# Side-chain substitutions in a minibinder against phosphinothricin acetyltransferase YwnH

The target of this study was the phosphinothricin acetyltransferase YwnH. Its binding site spanned a helical stretch rich in glutamate, several strand residues, and a loop bearing aromatic, aliphatic and basic side chains.

Target sequence: MPARTRQLASPAIPSSPTPQPQIRLARRADLPAIVDLFNATIPGRTATAQLEPFTVEERVPWFEASTPHERPLWVAEDPAGEVVAWVGLSDFYIRAAYKPTAQVSIYLRDDQRGAGLGGRLLDHVIAEAPKAGVHALIGLVFAHNAPSLRLFESRGFERWGHMPRVANMDGVWRDLVHVGRHVS

Starting binder, 64 residues in three helices: DQMDTVFRLYKRYLEENGGDKTLEELAYALLDKLARTGDGPAYSMLTPEEKDEIVEELVRRIRA

Co-folded model of the target and the binder:
Amino acid sequence: MPARTRQLASPAIPSSPTPQPQIRLARRADLPAIVDLFNATIPGRTATAQLEPFTVEERVPWFEASTPHERPLWVAEDPAGEVVAWVGLSDFYIRAAYKPTAQVSIYLRDDQRGAGLGGRLLDHVIAEAPKAGVHALIGLVFAHNAPSLRLFESRGFERWGHMPRVANMDGVWRDLVHVGRHVS
Amino acid sequence: DQMDTVFRLYKRYLEENGGDKTLEELAYALLDKLARTGDGPAYSMLTPEEKDEIVEELVRRIRA
Repeated sequence: MPARTRQLASPAIPSSPTPQPQIRLARRADLPAIVDLFNATIPGRTATAQLEPFTVEERVPWFEASTPHERPLWVAEDPAGEVVAWVGLSDFYIRAAYKPTAQVSIYLRDDQRGAGLGGRLLDHVIAEAPKAGVHALIGLVFAHNAPSLRLFESRGFERWGHMPRVANMDGVWRDLVHVGRHVS
Repeated sequence: DQMDTVFRLYKRYLEENGGDKTLEELAYALLDKLARTGDGPAYSMLTPEEKDEIVEELVRRIRA
């Protein structure tokens, strides 16, 4: 008689996958969480050139520069309603010829790393960016941020530029890499 | 265009930060704030000449 104990998960009850964070456009009410996620990366001296935490008020102009149709900002919200990651598009340069080129920034809460959320966020951006009039995406990534470089490269970004020793973080010179890809 | 975004922020900034400062002073203050509080090079790597050009255009649009 074959053992069917695995069927204790009740075949008649649909098995729910582990709930994944849901990606949605950011709202102003998300800004404190967005700032917290950014600030949490500052001590590591790896993700950003910012050396001291921002206040929420300081980031309001940055938030208001985003627009749903041209420079969207998305959050990933877990099933409990917590914002656990964000990804956003911003101007690469202000000159009109650069309008079809956007910088992409992506930040995850530490406990969300290694579970594929970063890739999902980049896939979302790659699919949505052409709708926002974007032809090229550029990530600005320090050369010592190997996990971020691997993430971008896993989604077809290439190293388009390397600026040696352009950031000084606590007396240590760091290189800035431009990773880029075309999306339309 | 990207100037449309900066101009929208400038109009909001003027509403919140008026008083005795000139339009030019407020425009430079906005660009400085964006450079300090943003991500990446769009504002933080502007040359002085680029800042002047942006300020002239912002003031021109406000006066138009």

All structures and effects on binding came from a predictive model, and none was measured. Each round compared a variant with the template, the best design up to that point. Substitutions always refer to the binder.

## 1. Gln2Phe, Leu9Met, Asp39Glu and Ala42Lys

In helix 1, Gln2 lay against target Asp91 and Ile94 and hydrogen-bonded to the Tyr93 backbone, while Leu9 met target Glu64 and Ala65. In the loop after helix 2, Asp39 formed a salt bridge with target Arg59, and Ala42 touched target Asp91.

These substitutions were predicted to weaken binding, and the template was kept. No reliable pose emerged. Phenylalanine cannot make glutamine's side-chain hydrogen bond, and lysine may have crowded position 42, but the effects could not be separated.

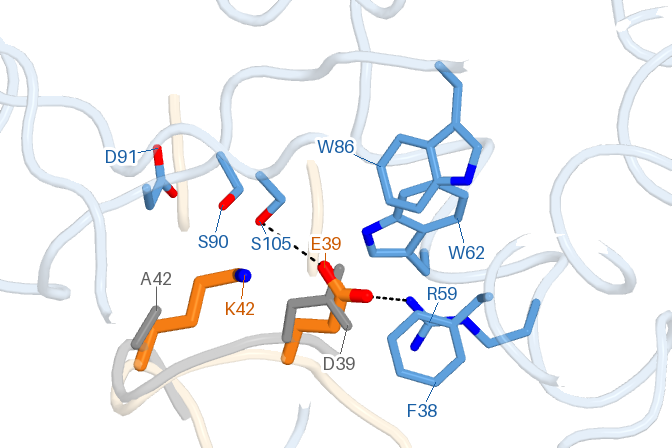
Asp39Glu and Ala42Lys near target Arg59, Trp62 and Asp91, with old side chains in gray, new ones in orange and target residues in blue. Here and below, any dashes link polar atoms that lie close in one sampled model; the description keeps to bonds found in a majority of the models.

## 2. Val6Glu, Arg36Lys, Pro41Leu and Tyr43Asp

Val6 in helix 1 and Tyr43 in the loop both rested on target Ile94. Loop residue Pro41 met target Phe92, Tyr93 and Leu140, while Arg36 in helix 2 grazed target Gln50 and Phe54.

The computed outcome was a decline in binding, with no dependable placement of the binder. Carboxylates beside the hydrophobic Ile94 were a plausible cause, as was losing proline's rigidity.

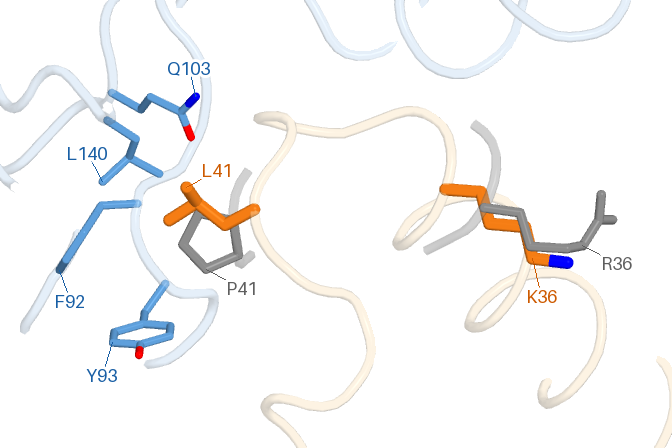
Pro41Leu and Arg36Lys, superposed on the template's pose, with target Phe92, Tyr93 and Leu140.

## 3. Lys33Phe

Lys33, in helix 2, lay against target Pro61.

Predicted affinity went down, and the model could not settle on a pose. A rigid ring with no polar group may have been ill suited to this position near target Glu58.

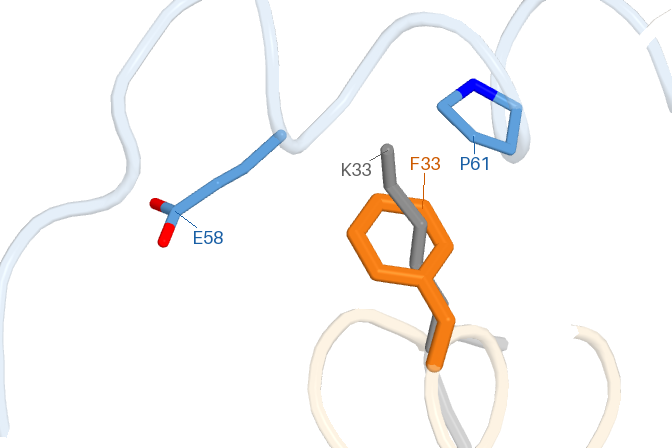
Lys33Phe with target Glu58 and Pro61.

## 4. Gln2Lys, Arg8Tyr, Leu9Gln and Leu34Met

Gln2 and Leu9 made the contacts described in round 1. Arg8, also in helix 1, hydrogen-bonded to the backbone of target Glu64, and Leu34 in helix 2 brushed target Pro61.

The variant underperformed the template in the model and had no well-defined pose. Disturbing both hydrogen bonding and packing along helix 1 may have loosened that side of the interface.

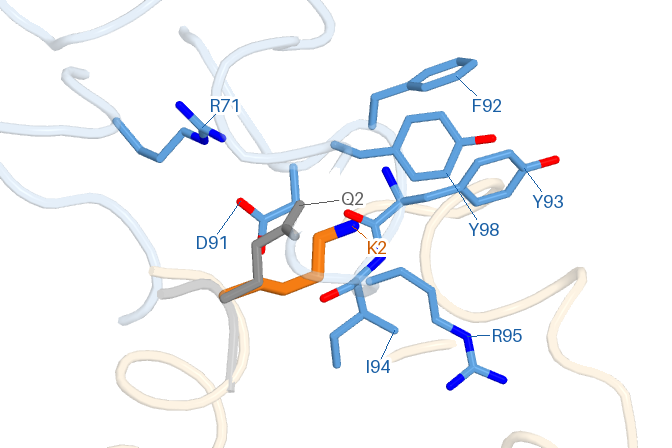
Gln2Lys, superposed on the template's pose, with target Asp91, Tyr93, Ile94 and Arg95.

## 5. Gly38Met

Gly38, at the start of the loop, made only marginal contact with target Arg59 and Trp62.

Introducing methionine was expected to tighten binding, and this variant became the template. Met38 packed against target Trp62, its flexible, nonpolar side chain probably filling space that glycine had left empty. Elsewhere, Gln2 gained contact with target Lys99 and Leu9 with target Pro61, although Thr37 lost its hydrogen bond to the target Glu58 backbone.

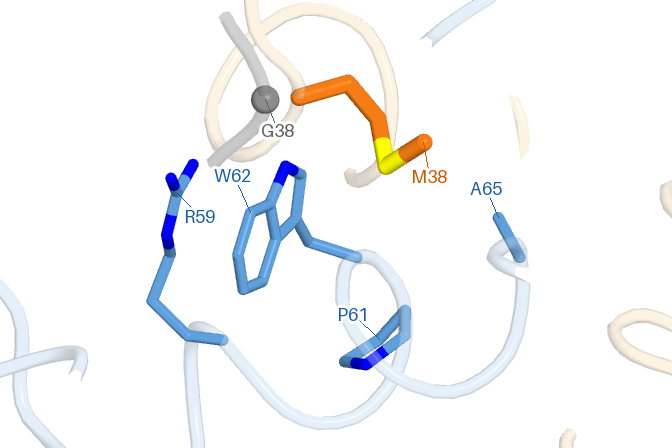
Gly38Met with target Arg59, Pro61 and Trp62.

## 6. Thr37Asp and Glu53Met

Thr37, at the end of helix 2, lay against target Phe54 and Glu58, and its backbone hydrogen-bonded to Arg59. Glu53, in helix 3, formed a salt bridge with target Arg95.

The result was a large decline in predicted binding, without a credible pose. Aspartate may have been repelled by Glu58, and methionine could not sustain the salt bridge. Either could have been responsible.

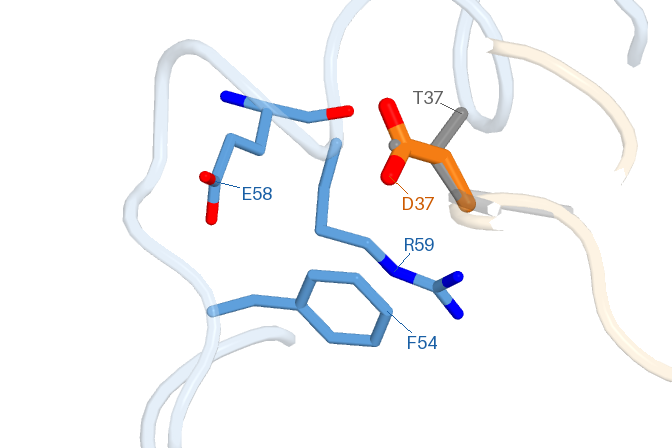
Thr37Asp with target Phe54, Glu58 and Arg59.

## 7. Asp39Tyr and Leu46Met

Asp39 paired with target Arg59 and now also hydrogen-bonded to target Trp62. Leu46, further along the loop, scarcely reached target Ile94.

Modelled affinity fell, so neither substitution was retained. Tyr39 packed against target Phe38, Arg59 and Ser105, and Met46 against Ile94, while Leu9 lost contact with target Pro61. The added packing apparently did not compensate for the aspartate's polar interactions.

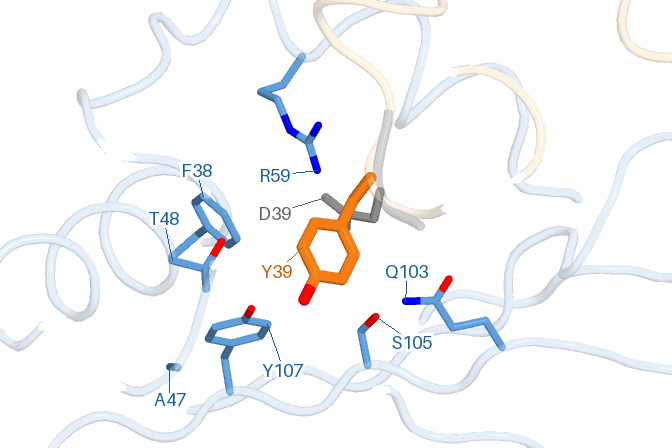
Asp39Tyr with target Phe38, Arg59 and Ser105.

## 8. Tyr43Phe

Tyr43 rested on target Ile94, and the substitution removed only its hydroxyl group.

The binder bearing Phe43 was predicted to bind less well than the template. Its ring still lay against Ile94, so the contacts did not explain the difference.

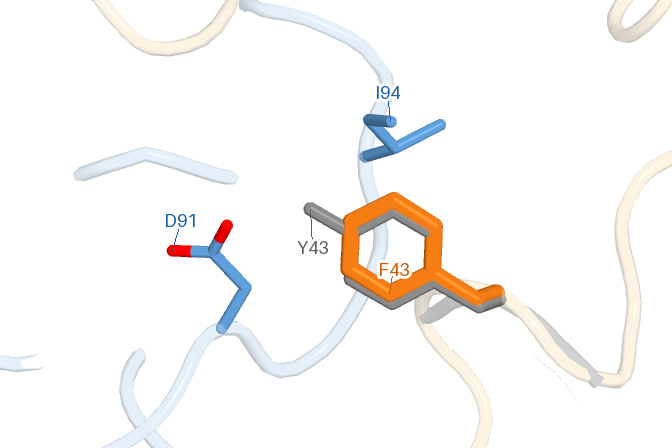
Tyr43Phe with target Asp91 and Ile94.

## 9. Thr5Asn

Thr5, in helix 1, sat against target Ala65.

Asparagine here was expected to make binding much weaker, and no trustworthy pose was obtained. It lacks threonine's methyl group and is more polar, so it probably matched the small nonpolar surface of Ala65 poorly.

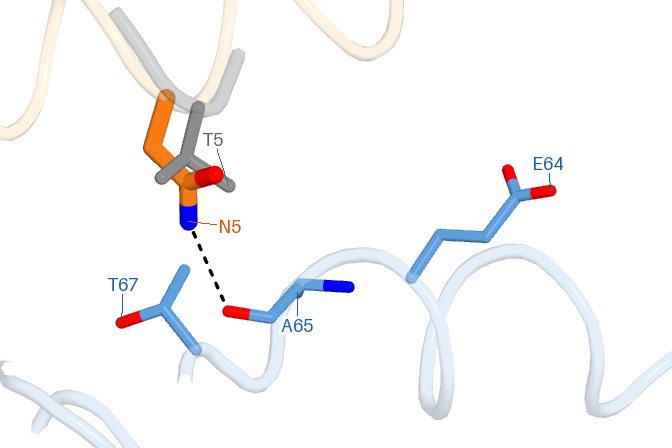
Thr5Asn with target Glu64, Ala65 and Thr67.

## 10. Lys33His and Glu50Arg

Lys33 by now only grazed target Pro61. Glu50, in helix 3, hydrogen-bonded to target Tyr93 and lay along Arg95, with which it formed a salt bridge.

The computed outcome was an improvement, and both substitutions entered the template. His33 packed against target Glu58 and Pro61 and hydrogen-bonded to the Glu58 backbone, which the phenylalanine ring of round 3 could not have done. Arg50 hydrogen-bonded to the target Ile94 backbone and still lay along Arg95, despite their like charges. Gln2 gained a hydrogen bond to the target Arg95 backbone, and Ala42 exchanged contact with target Tyr93 for Ile94. The new hydrogen bonds may have outweighed the lost salt bridge, but neither substitution was tested alone.

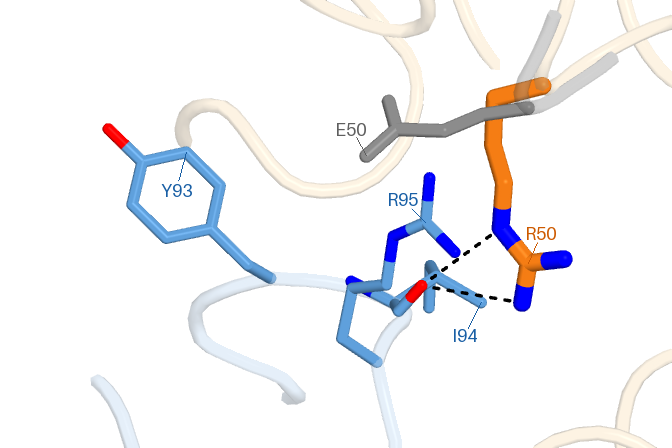
Glu50Arg with target Tyr93, Ile94 and Arg95.

## 11. Gln2Arg, Pro41Asn, Arg50Lys and Glu53Asp

All four positions faced the same target loop. Gln2 hydrogen-bonded to the Tyr93 and Arg95 backbones and Arg50 to that of Ile94, while Pro41 met Phe92 and Tyr93, and Glu53 paired with Arg95.

Predicted affinity dropped sharply, and the pose became uncertain. Positions 50 and 53 kept their charges but had shorter reach, which may have mattered alongside the altered chemistry at positions 2 and 41.

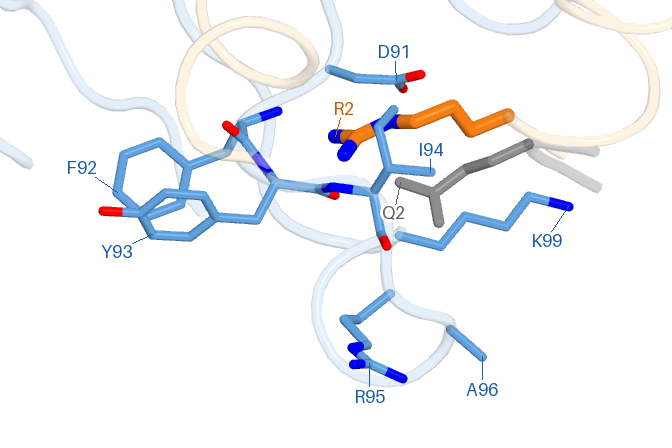
Gln2Arg, superposed on the template's pose, with target Asp91, Tyr93, Ile94 and Arg95.

## 12. Arg8Pro, Tyr43Phe, Glu53Gln and Ile54Thr

Arg8 bonded to the target Glu64 backbone, and Glu53 to target Arg95. Tyr43 rested on target Ile94, which Ile54 in helix 3 touched only lightly.

This variant fell far short of the template in the model, and its position could not be established. Proline may have distorted helix 1, glutamine removed the charge opposite Arg95, and Phe43 had already been unfavorable on its own.

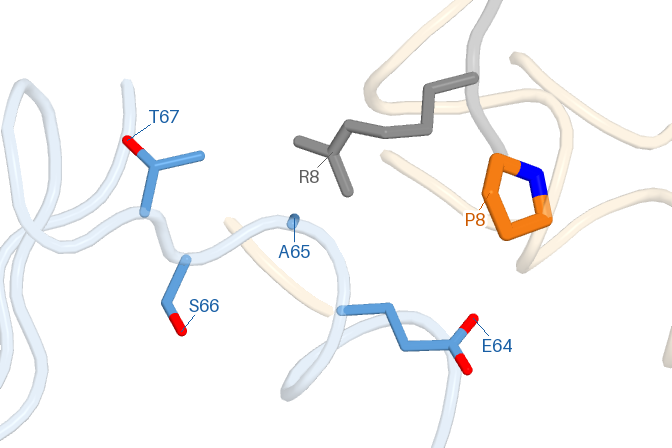
Arg8Pro, superposed on the template's pose, with target Glu64 and Ala65.

## 13. Ala42Ser and Glu53Ile

Ala42 fitted against target Asp91 and Ile94 and shared a backbone-to-backbone hydrogen bond with Phe92. Glu53 retained its salt bridge to target Arg95.

The pair was predicted to weaken binding greatly and yielded no convincing pose. Loss of the salt bridge was a likely contributor, though a hydroxyl at the close-fitting position 42 could also have interfered.

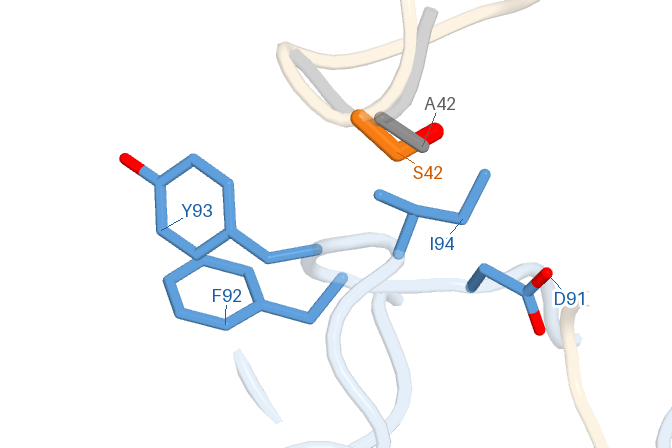
Ala42Ser with target Asp91, Phe92 and Ile94.

## 14. Phe7Tyr, Tyr13Trp, Tyr28Arg and Ile62Lys

Phe7 and Tyr13 lay in helix 1, Tyr28 in helix 2 and Ile62 in helix 3. None made a persistent contact with the target.

Computed binding improved, and all four substitutions were carried forward. The new side chains made no lasting target contact either, so the interface offered no explanation. An effect on the binder's own fold was possible.

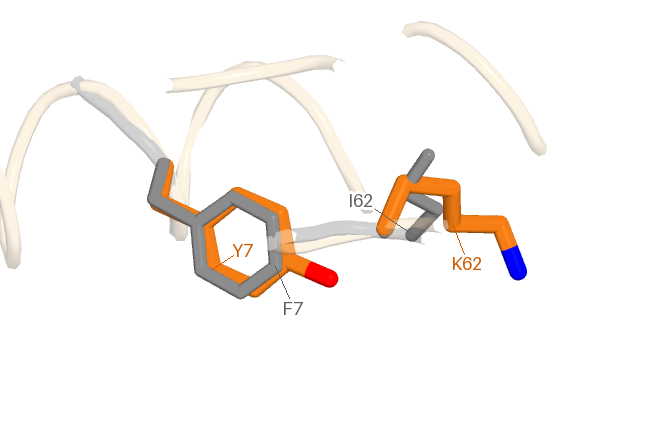
Phe7Tyr and Ile62Lys, with no target residue near enough to be drawn.

## 15. Arg12Gly

Arg12, in helix 1, formed a salt bridge with target Glu64.

Predicted affinity decreased substantially, and the template was kept. Gly12 had no stable contact with the target. The lost ion pair was the likely cause, perhaps compounded by glycine's tendency to destabilize helices.

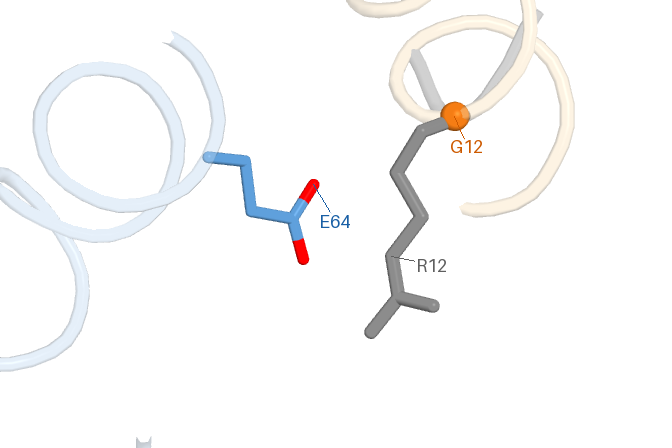
Arg12Gly with target Glu64.

## The final design and the preferences of the target

The best design came from round 14 and carried Phe7Tyr, Tyr13Trp, Tyr28Arg, Lys33His, Gly38Met, Glu50Arg and Ile62Lys. It was predicted to bind far better than the starting binder, with a confidently modelled interface.

Final sequence: DQMDTVYRLYKRWLEENGGDKTLEELARALLDHLARTMDGPAYSMLTPERKDEIVEELVRRKRA

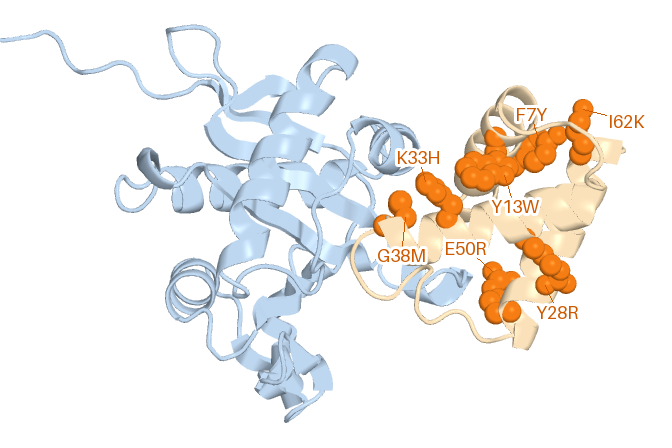
The final complex, with the target in pale blue, the binder in pale orange and side chains differing from the start as orange spheres.

The predictions favored a binder that engaged two regions of YwnH. Along the target's helical stretch, single substitutions supported methionine at binder position 38 against Trp62, threonine at 5 against Ala65, and arginine at 12 opposite Glu64. With less direct evidence, the model favored Asp39 opposite target Arg59, Thr37 against target Phe54, and hydrogen bonds from Arg8 and His33 to the target backbone.

At the target segment from Asp91 to Arg95, the preferred design placed compact Pro41 and Ala42 and aromatic Tyr43 against the surface. Gln2 and Arg50 bonded to its backbone, and Glu53 paired with target Arg95. Every variant replacing Glu53 fared much worse, although each carried other substitutions.

The predictions argued against phenylalanine at binder positions 33 and 43, asparagine at 5 and glycine at 12. More tentatively, they discouraged placing acidic side chains against target Ile94 or at binder position 37, and trading the salt bridges to target Arg59 and Arg95 for nonpolar bulk.